# Designing a nanobody against FliW

The target is the flagellar assembly protein FliW from Sporomusaceae: MKIQSTRFGELNVSEDDVIYFSKGLPGFAEEQRFALLPQGEESPFFFLQSTQDPNLTFLLVDPFSFFKEYHFEIDDKLVVQLGLSSEQPPMALCIVNVPQGKTQDMTANLSAPIIINRFARLGRQVVLTDTSYSLRQRLYLSKEEGGQ

The starting nanobody, numbered sequentially rather than by an antibody scheme: QVQLQESGGGLVQAGGSLRLSCAASGGTDGIFYMGWFRQAPGKEREFVAASFWLFGTTYYADSVRGRFTISRDNAKNTVYLEMNSLKPEDTAVYYCAAETLSDGAGVIPRPLEFWGQGTQVTVSS

Co-folded model of the target and the binder:
Amino acid sequence: MKIQSTRFGELNVSEDDVIYFSKGLPGFAEEQRFALLPQGEESPFFFLQSTQDPNLTFLLVDPFSFFKEYHFEIDDKLVVQLGLSSEQPPMALCIVNVPQGKTQDMTANLSAPIIINRFARLGRQVVLTDTSYSLRQRLYLSKEEGGQ
Amino acid sequence: QVQLQESGGGLVQAGGSLRLSCAASGGTDGIFYMGWFRQAPGKEREFVAASFWLFGTTYYADSVRGRFTISRDNAKNTVYLEMNSLKPEDTAVYYCAAETLSDGAGVIPRPLEFWGQGTQVTVSS
Repeated sequence: MKIQSTRFGELNVSEDDVIYFSKGLPGFAEEQRFALLPQGEESPFFFLQSTQDPNLTFLLVDPFSFFKEYHFEIDDKLVVQLGLSSEQPPMALCIVNVPQGKTQDMTANLSAPIIINRFARLGRQVVLTDTSYSLRQRLYLSKEEGGQ
Repeated sequence: QVQLQESGGGLVQAGGSLRLSCAASGGTDGIFYMGWFRQAPGKEREFVAASFWLFGTTYYADSVRGRFTISRDNAKNTVYLEMNSLKPEDTAVYYCAAETLSDGAGVIPRPLEFWGQGTQVTVSS
């Protein structure tokens, strides 16, 4: 399918890469269909592009690429709502903030991951209430150790 | 305020090459996206190419892929568009655009903020 993006131009997107969000995303409850675009081969970053609003793009990251200890439970309601199973496991992505475009200062929202069933093409943002994960977790440590 | 100034447009024959420049000034610290757009007479403005600051990632419209190259000189806050194998269909006013992440959000729910005045590219057959 063809979609429009202010930042990427016209995109040809497989229907398999379009995710349905029945509750939308934060501040955008009416935006329910997003194309999930990998930033690059084997990159932990993704763009989530609205199929309806060309201006609306989220930058996402795979939190497990940076935080091996990151863990949370997915409640039974969400498992049913997203059709998750051992054969259809969840994918978790977190919204990234890049202050003033500086990669070294980027943060991820670990307290409200986006949970995706890539097989059913369903997604939902979930606020974690049983954890103390940060809304603004730095992805990179101090400048002394680039790539940590 | 970010200000953008394009240069390098002109008249060139089909098959020729041209290099456009877009210099950014006035509060450039937060620029994370710079892109090229073009508008032919009587048509809507269309995307050509873009560069994201974060990863050096570049994107191209299908009509220019393999012929045009976007590059950036961060020290000069300047983006370039190298246009090769030009066709008459590439005739347009070319605009540079930029966006800042002033609040640092990964959410970009608005039109691009800053635009240059444009530079004319004319490709004769």

All structures here are modeled, and the effects on binding are predictions that no experiment has checked.

Variant 1. Glu99Leu, in the binder's CDR3 loop, makes predicted binding weaker. The swap trades a negative charge for a hydrophobic side chain, but neither version can be placed reliably on FliW, so contacts cannot explain the result.

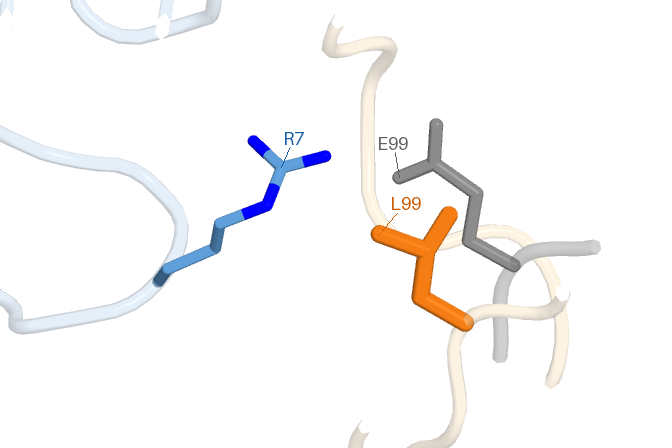
Glu99Leu beside target Arg7, with the old side chain in gray, the new one in orange and the target in blue. Each close-up shows one of several predicted models, with close polar atoms joined by dashes; the discussion ignores those that don't recur across predictions.

Variant 2. Gly104Ala, also in CDR3, is inferior to the starting design by the score. An added methyl group restricts the backbone, which may matter here, though the binder's placement remains too uncertain to tell.

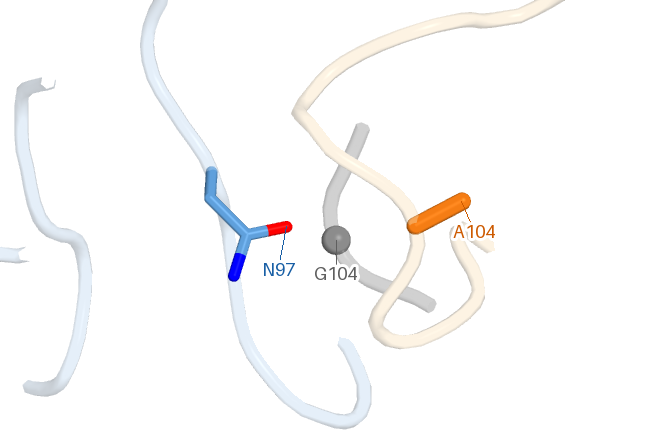
Gly104Ala near target Asn97, with the old binder laid onto the new pose.

Variant 3. With Ile108Leu in CDR3, predicted binding is much stronger. The binder now takes a well-defined position, where Leu108 rests against target Arg7 and Thr57 and forms a hydrogen bond with the latter, backbone to backbone. Moving the side chain's branch point outward may make room for this pairing. This becomes the working design.

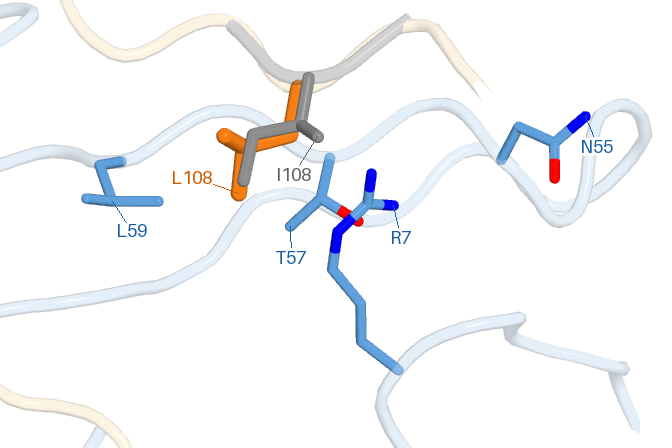
Ile108Leu among target Arg7, Asn55, Thr57 and Leu59.

Variant 4. Leu101Ala in CDR3 gives weaker predicted binding. Leucine lies against target Val98, whereas alanine only grazes target Gly101. New contacts elsewhere, including a hydrogen bond from binder Tyr59 to target Gln39, apparently cannot replace that hydrophobic packing.

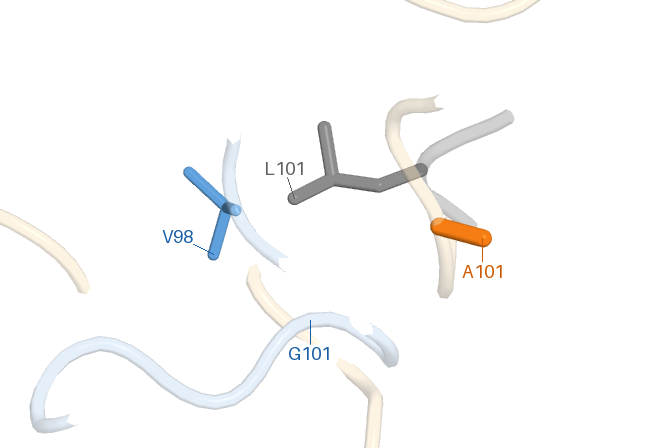
Leu101Ala with target Val98 and Gly101.

Variant 5. Ala105Thr in CDR3 is superior by the score. Both side chains merely brush target Val96 and Asn97, but binder Phe52 now meets target Arg7, and binder Phe55 reaches target Leu59. The benefit may therefore come from a shift in how the loops sit. Thr105 joins the working design.

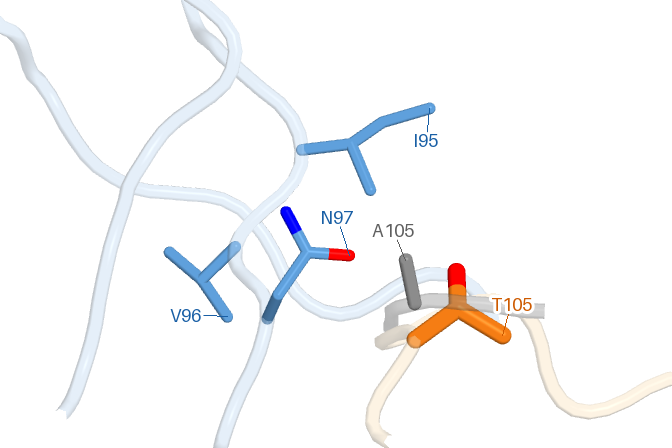
Ala105Thr alongside target Ile95, Val96 and Asn97.

Variant 6. Predicted binding is much weaker with Val107Ile in CDR3. Valine nestles among target Phe28, Phe58 and Ile95, while isoleucine keeps the two aromatic contacts and loses Ile95. A larger residue reaching less of this hydrophobic patch suggests that it fits the space poorly.

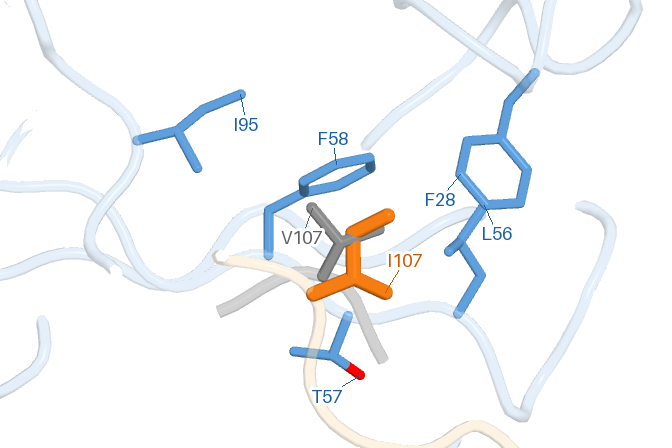
Val107Ile with target Phe28, Phe58 and Ile95.

Variant 7. Pairing Val107Ile with Arg110Gly in CDR3 is far inferior to the working design by the score. Ile107 leaves valine's patch for target Arg7, Phe47, Thr57 and Leu59. Gly110 keeps arginine's backbone hydrogen bond to target Arg7 and adds one to target Asn55, but binder Gly104 and Gly106 lose their backbone bonds to target Val98 and Leu59, respectively. The loop seems to have slipped out of alignment, and the share due to Arg110Gly is unclear.

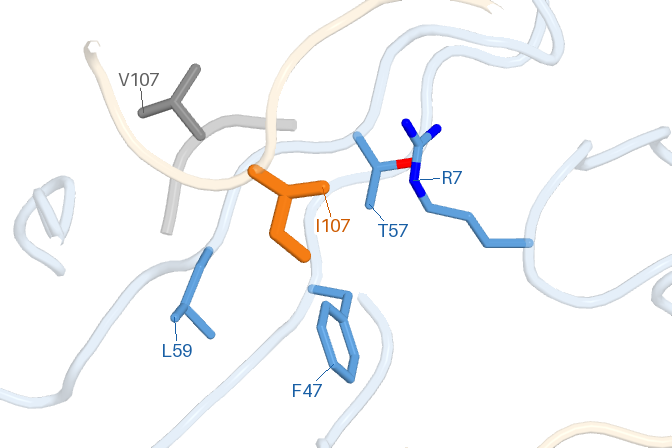
Val107Ile near target Arg7, Phe47, Thr57 and Leu59, with the old binder laid onto the new pose.

Variant 8. Leu54Gly in CDR2 leaves predicted binding essentially unchanged. Leucine contacts target Val98, Thr103 and Met106, while glycine only skims Thr103. Fresh packing of binder Phe32 against target Val98, and binder Leu108 against target Leu59, may compensate. The working design keeps Leu54.

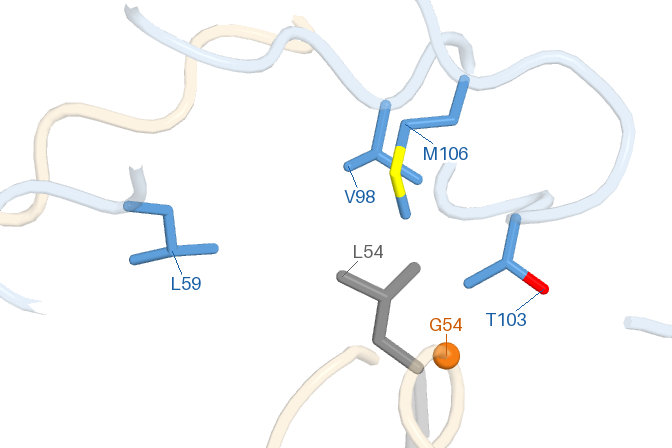
Leu54Gly with target Val98, Thr103 and Met106.

Variant 9. The CDR3 swap Pro109Leu is inferior by the score. Leucine preserves proline's contact with target Phe28 and adds target Leu56, so lost packing is not the explanation. Its extra bulk may sit awkwardly in this part of the loop.

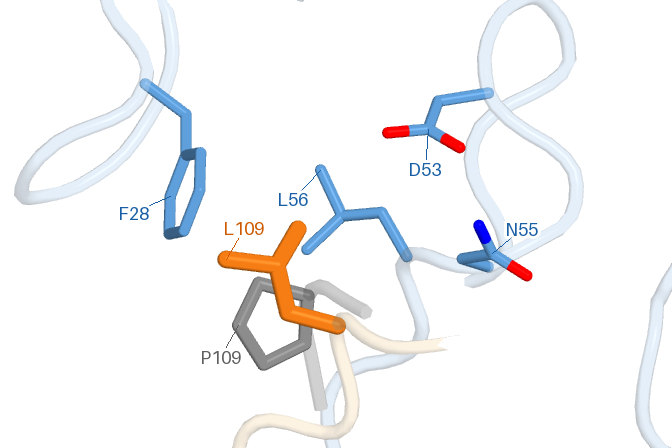
Pro109Leu beside target Phe28, Asn55 and Leu56.

Variant 10. Val107Tyr makes predicted binding much weaker. Tyrosine still touches target Phe28 and Phe58 but misses Ile95, and binder Gly104 loses its backbone hydrogen bond with target Val98. As with isoleucine, a side chain larger than valine appears to displace CDR3.

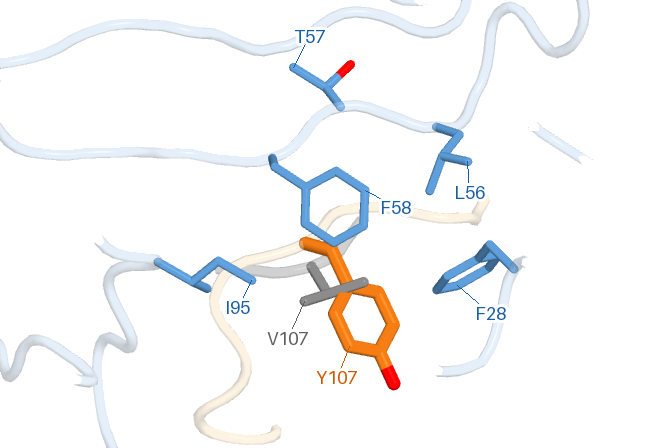
Val107Tyr among target Phe28, Phe58 and Ile95.

Variant 11. By the score, Gly104Trp is far inferior. Glycine pairs its backbone with that of target Val98, whereas the tryptophan variant has no dependable placement on FliW. Since alanine also fares worse, CDR3 probably needs glycine's small size or flexibility here.

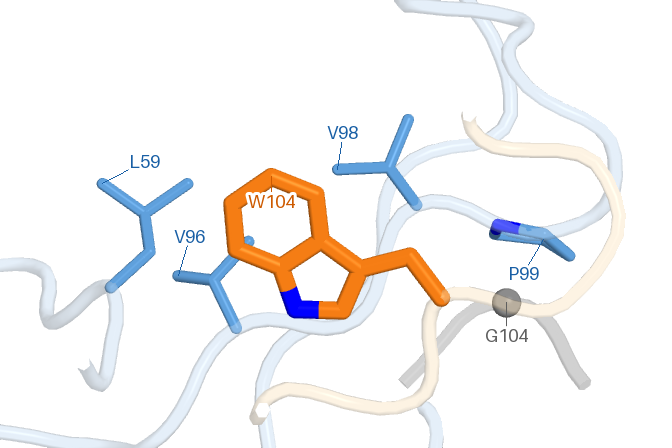
Gly104Trp with target Leu59, Val96, Val98 and Pro99.

Variant 12. In CDR2, Tyr59Phe yields much weaker predicted binding. Both rings lie against target Phe8, so the contacts leave the drop unexplained. The only chemical difference is tyrosine's hydroxyl, which suggests a role for that polar group.

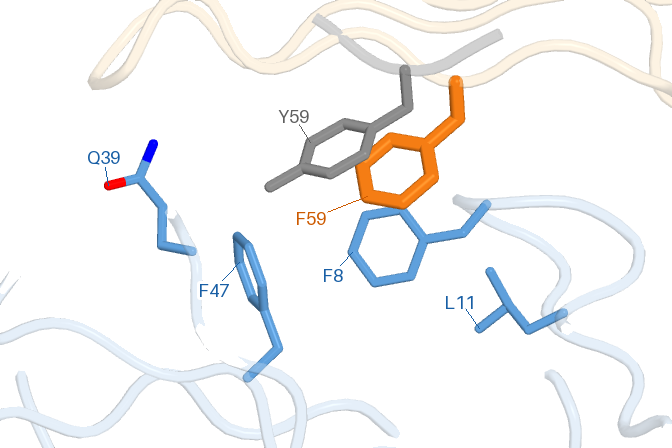
Tyr59Phe near target Phe8, Gln39 and Phe47.

Variant 13. Thr105His in CDR3 is far inferior by the score. Threonine makes only light contact with target Val96 and Asn97, yet with histidine the binder's position becomes uncertain. A site that accommodates alanine and threonine may lack room for a ring.

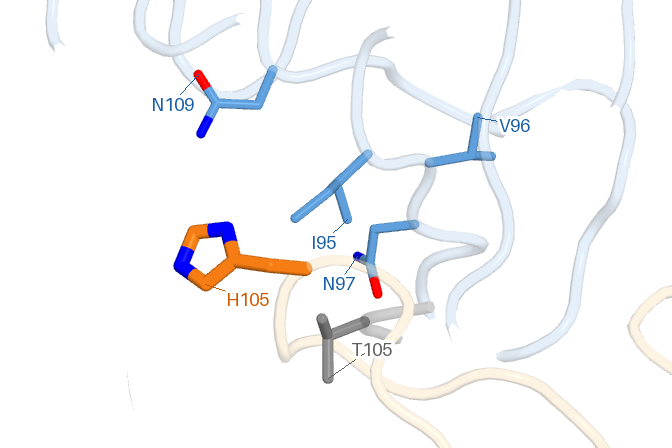
Thr105His alongside target Ile95, Val96 and Asn97.

Variant 14. With Leu101Phe and Pro109Ser together in CDR3, predicted binding is stronger. Phe101 retains leucine's contact with target Val98 and extends to target Leu59 and Gly101, while Ser109 stays against target Phe28, as proline does. Binder Phe52 gives up target Arg7 and Phe8 for Leu59, which binder Leu108 also reaches, and binder Tyr59 gains a hydrogen bond to target Gln39. Fuller packing around target Leu59 is a plausible cause, though neither swap can be credited alone. Both enter the working design.

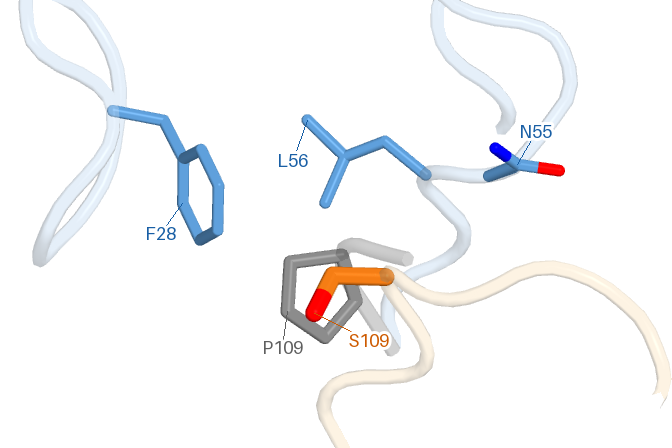
Pro109Ser with target Phe28, Asn55 and Leu56.

Variant 15. Phe55Asn in CDR2 results in weaker predicted binding. The ring sits against target Gln39, Phe45, Phe47 and Leu59, whereas asparagine hydrogen-bonds to the backbone of Gln39. Other contacts shift too, with binder Phe52 trading target Leu59 for Phe8. A polar bond seems a poor substitute for covering this largely hydrophobic surface, and Phe55 stays.

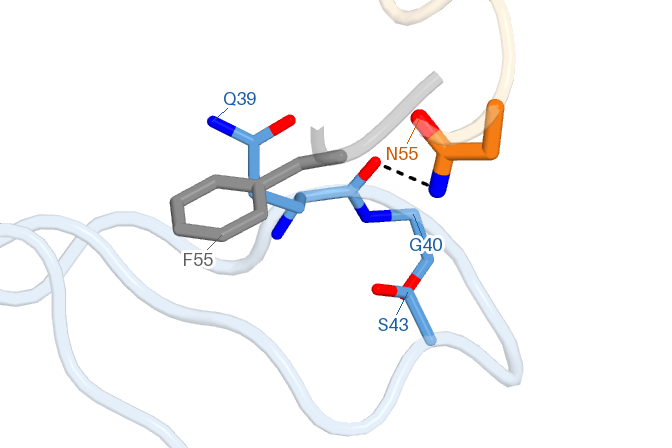
Phe55Asn near target Gln39, Gly40 and Ser43, with the old binder laid onto the new pose.

The best design is variant 14, which carries Leu101Phe, Ala105Thr, Ile108Leu and Pro109Ser. It has a confidently modeled interface and much stronger predicted binding than the starting nanobody.

Its sequence: QVQLQESGGGLVQAGGSLRLSCAASGGTDGIFYMGWFRQAPGKEREFVAASFWLFGTTYYADSVRGRFTISRDNAKNTVYLEMNSLKPEDTAVYYCAAETFSDGTGVLSRPLEFWGQGTQVTVSS

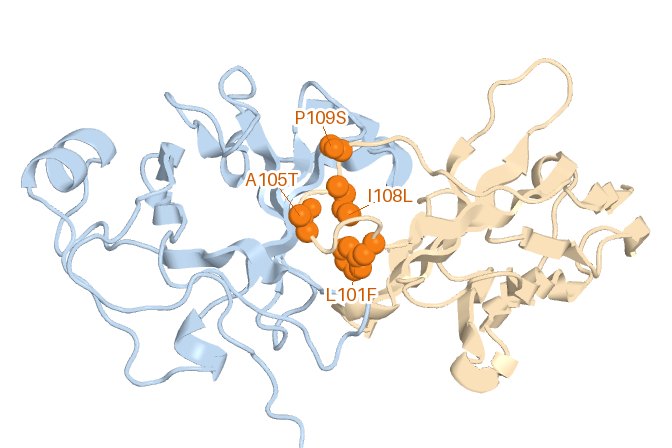
The final complex, with FliW in pale blue, the binder in pale orange and the side chains that differ from the start as orange spheres.

Against FliW, the predictions favor a CDR3 that pairs its backbone with the target's. Binder Gly104 bonds to target Val98, Gly106 to target Leu59 and Val96, and Leu108 to target Thr57. Along this stretch they prefer glycine at 104, threonine at 105, leucine at 108, and a compact valine at 107 against target Phe28 and Phe58.

Around that loop, they favor large hydrophobic side chains at binder positions 55 and 101, covering target Leu59 and its neighbors, and a tyrosine at 59 that can both rest on target Phe8 and hydrogen-bond to target Gln39. In the final model, target Arg7 forms a salt bridge with binder Glu99 and is flanked by binder Tyr33 and Phe47, which argues for keeping an acid at 99.

The swaps to avoid, by these predictions, are those that add bulk at binder positions 104 or 107, put histidine at 105 or leucine at 109, strip hydrophobic surface from 55 or 101, or remove the hydroxyl at 59. Position 54 appears more forgiving, since it can lose its side chain with little predicted effect.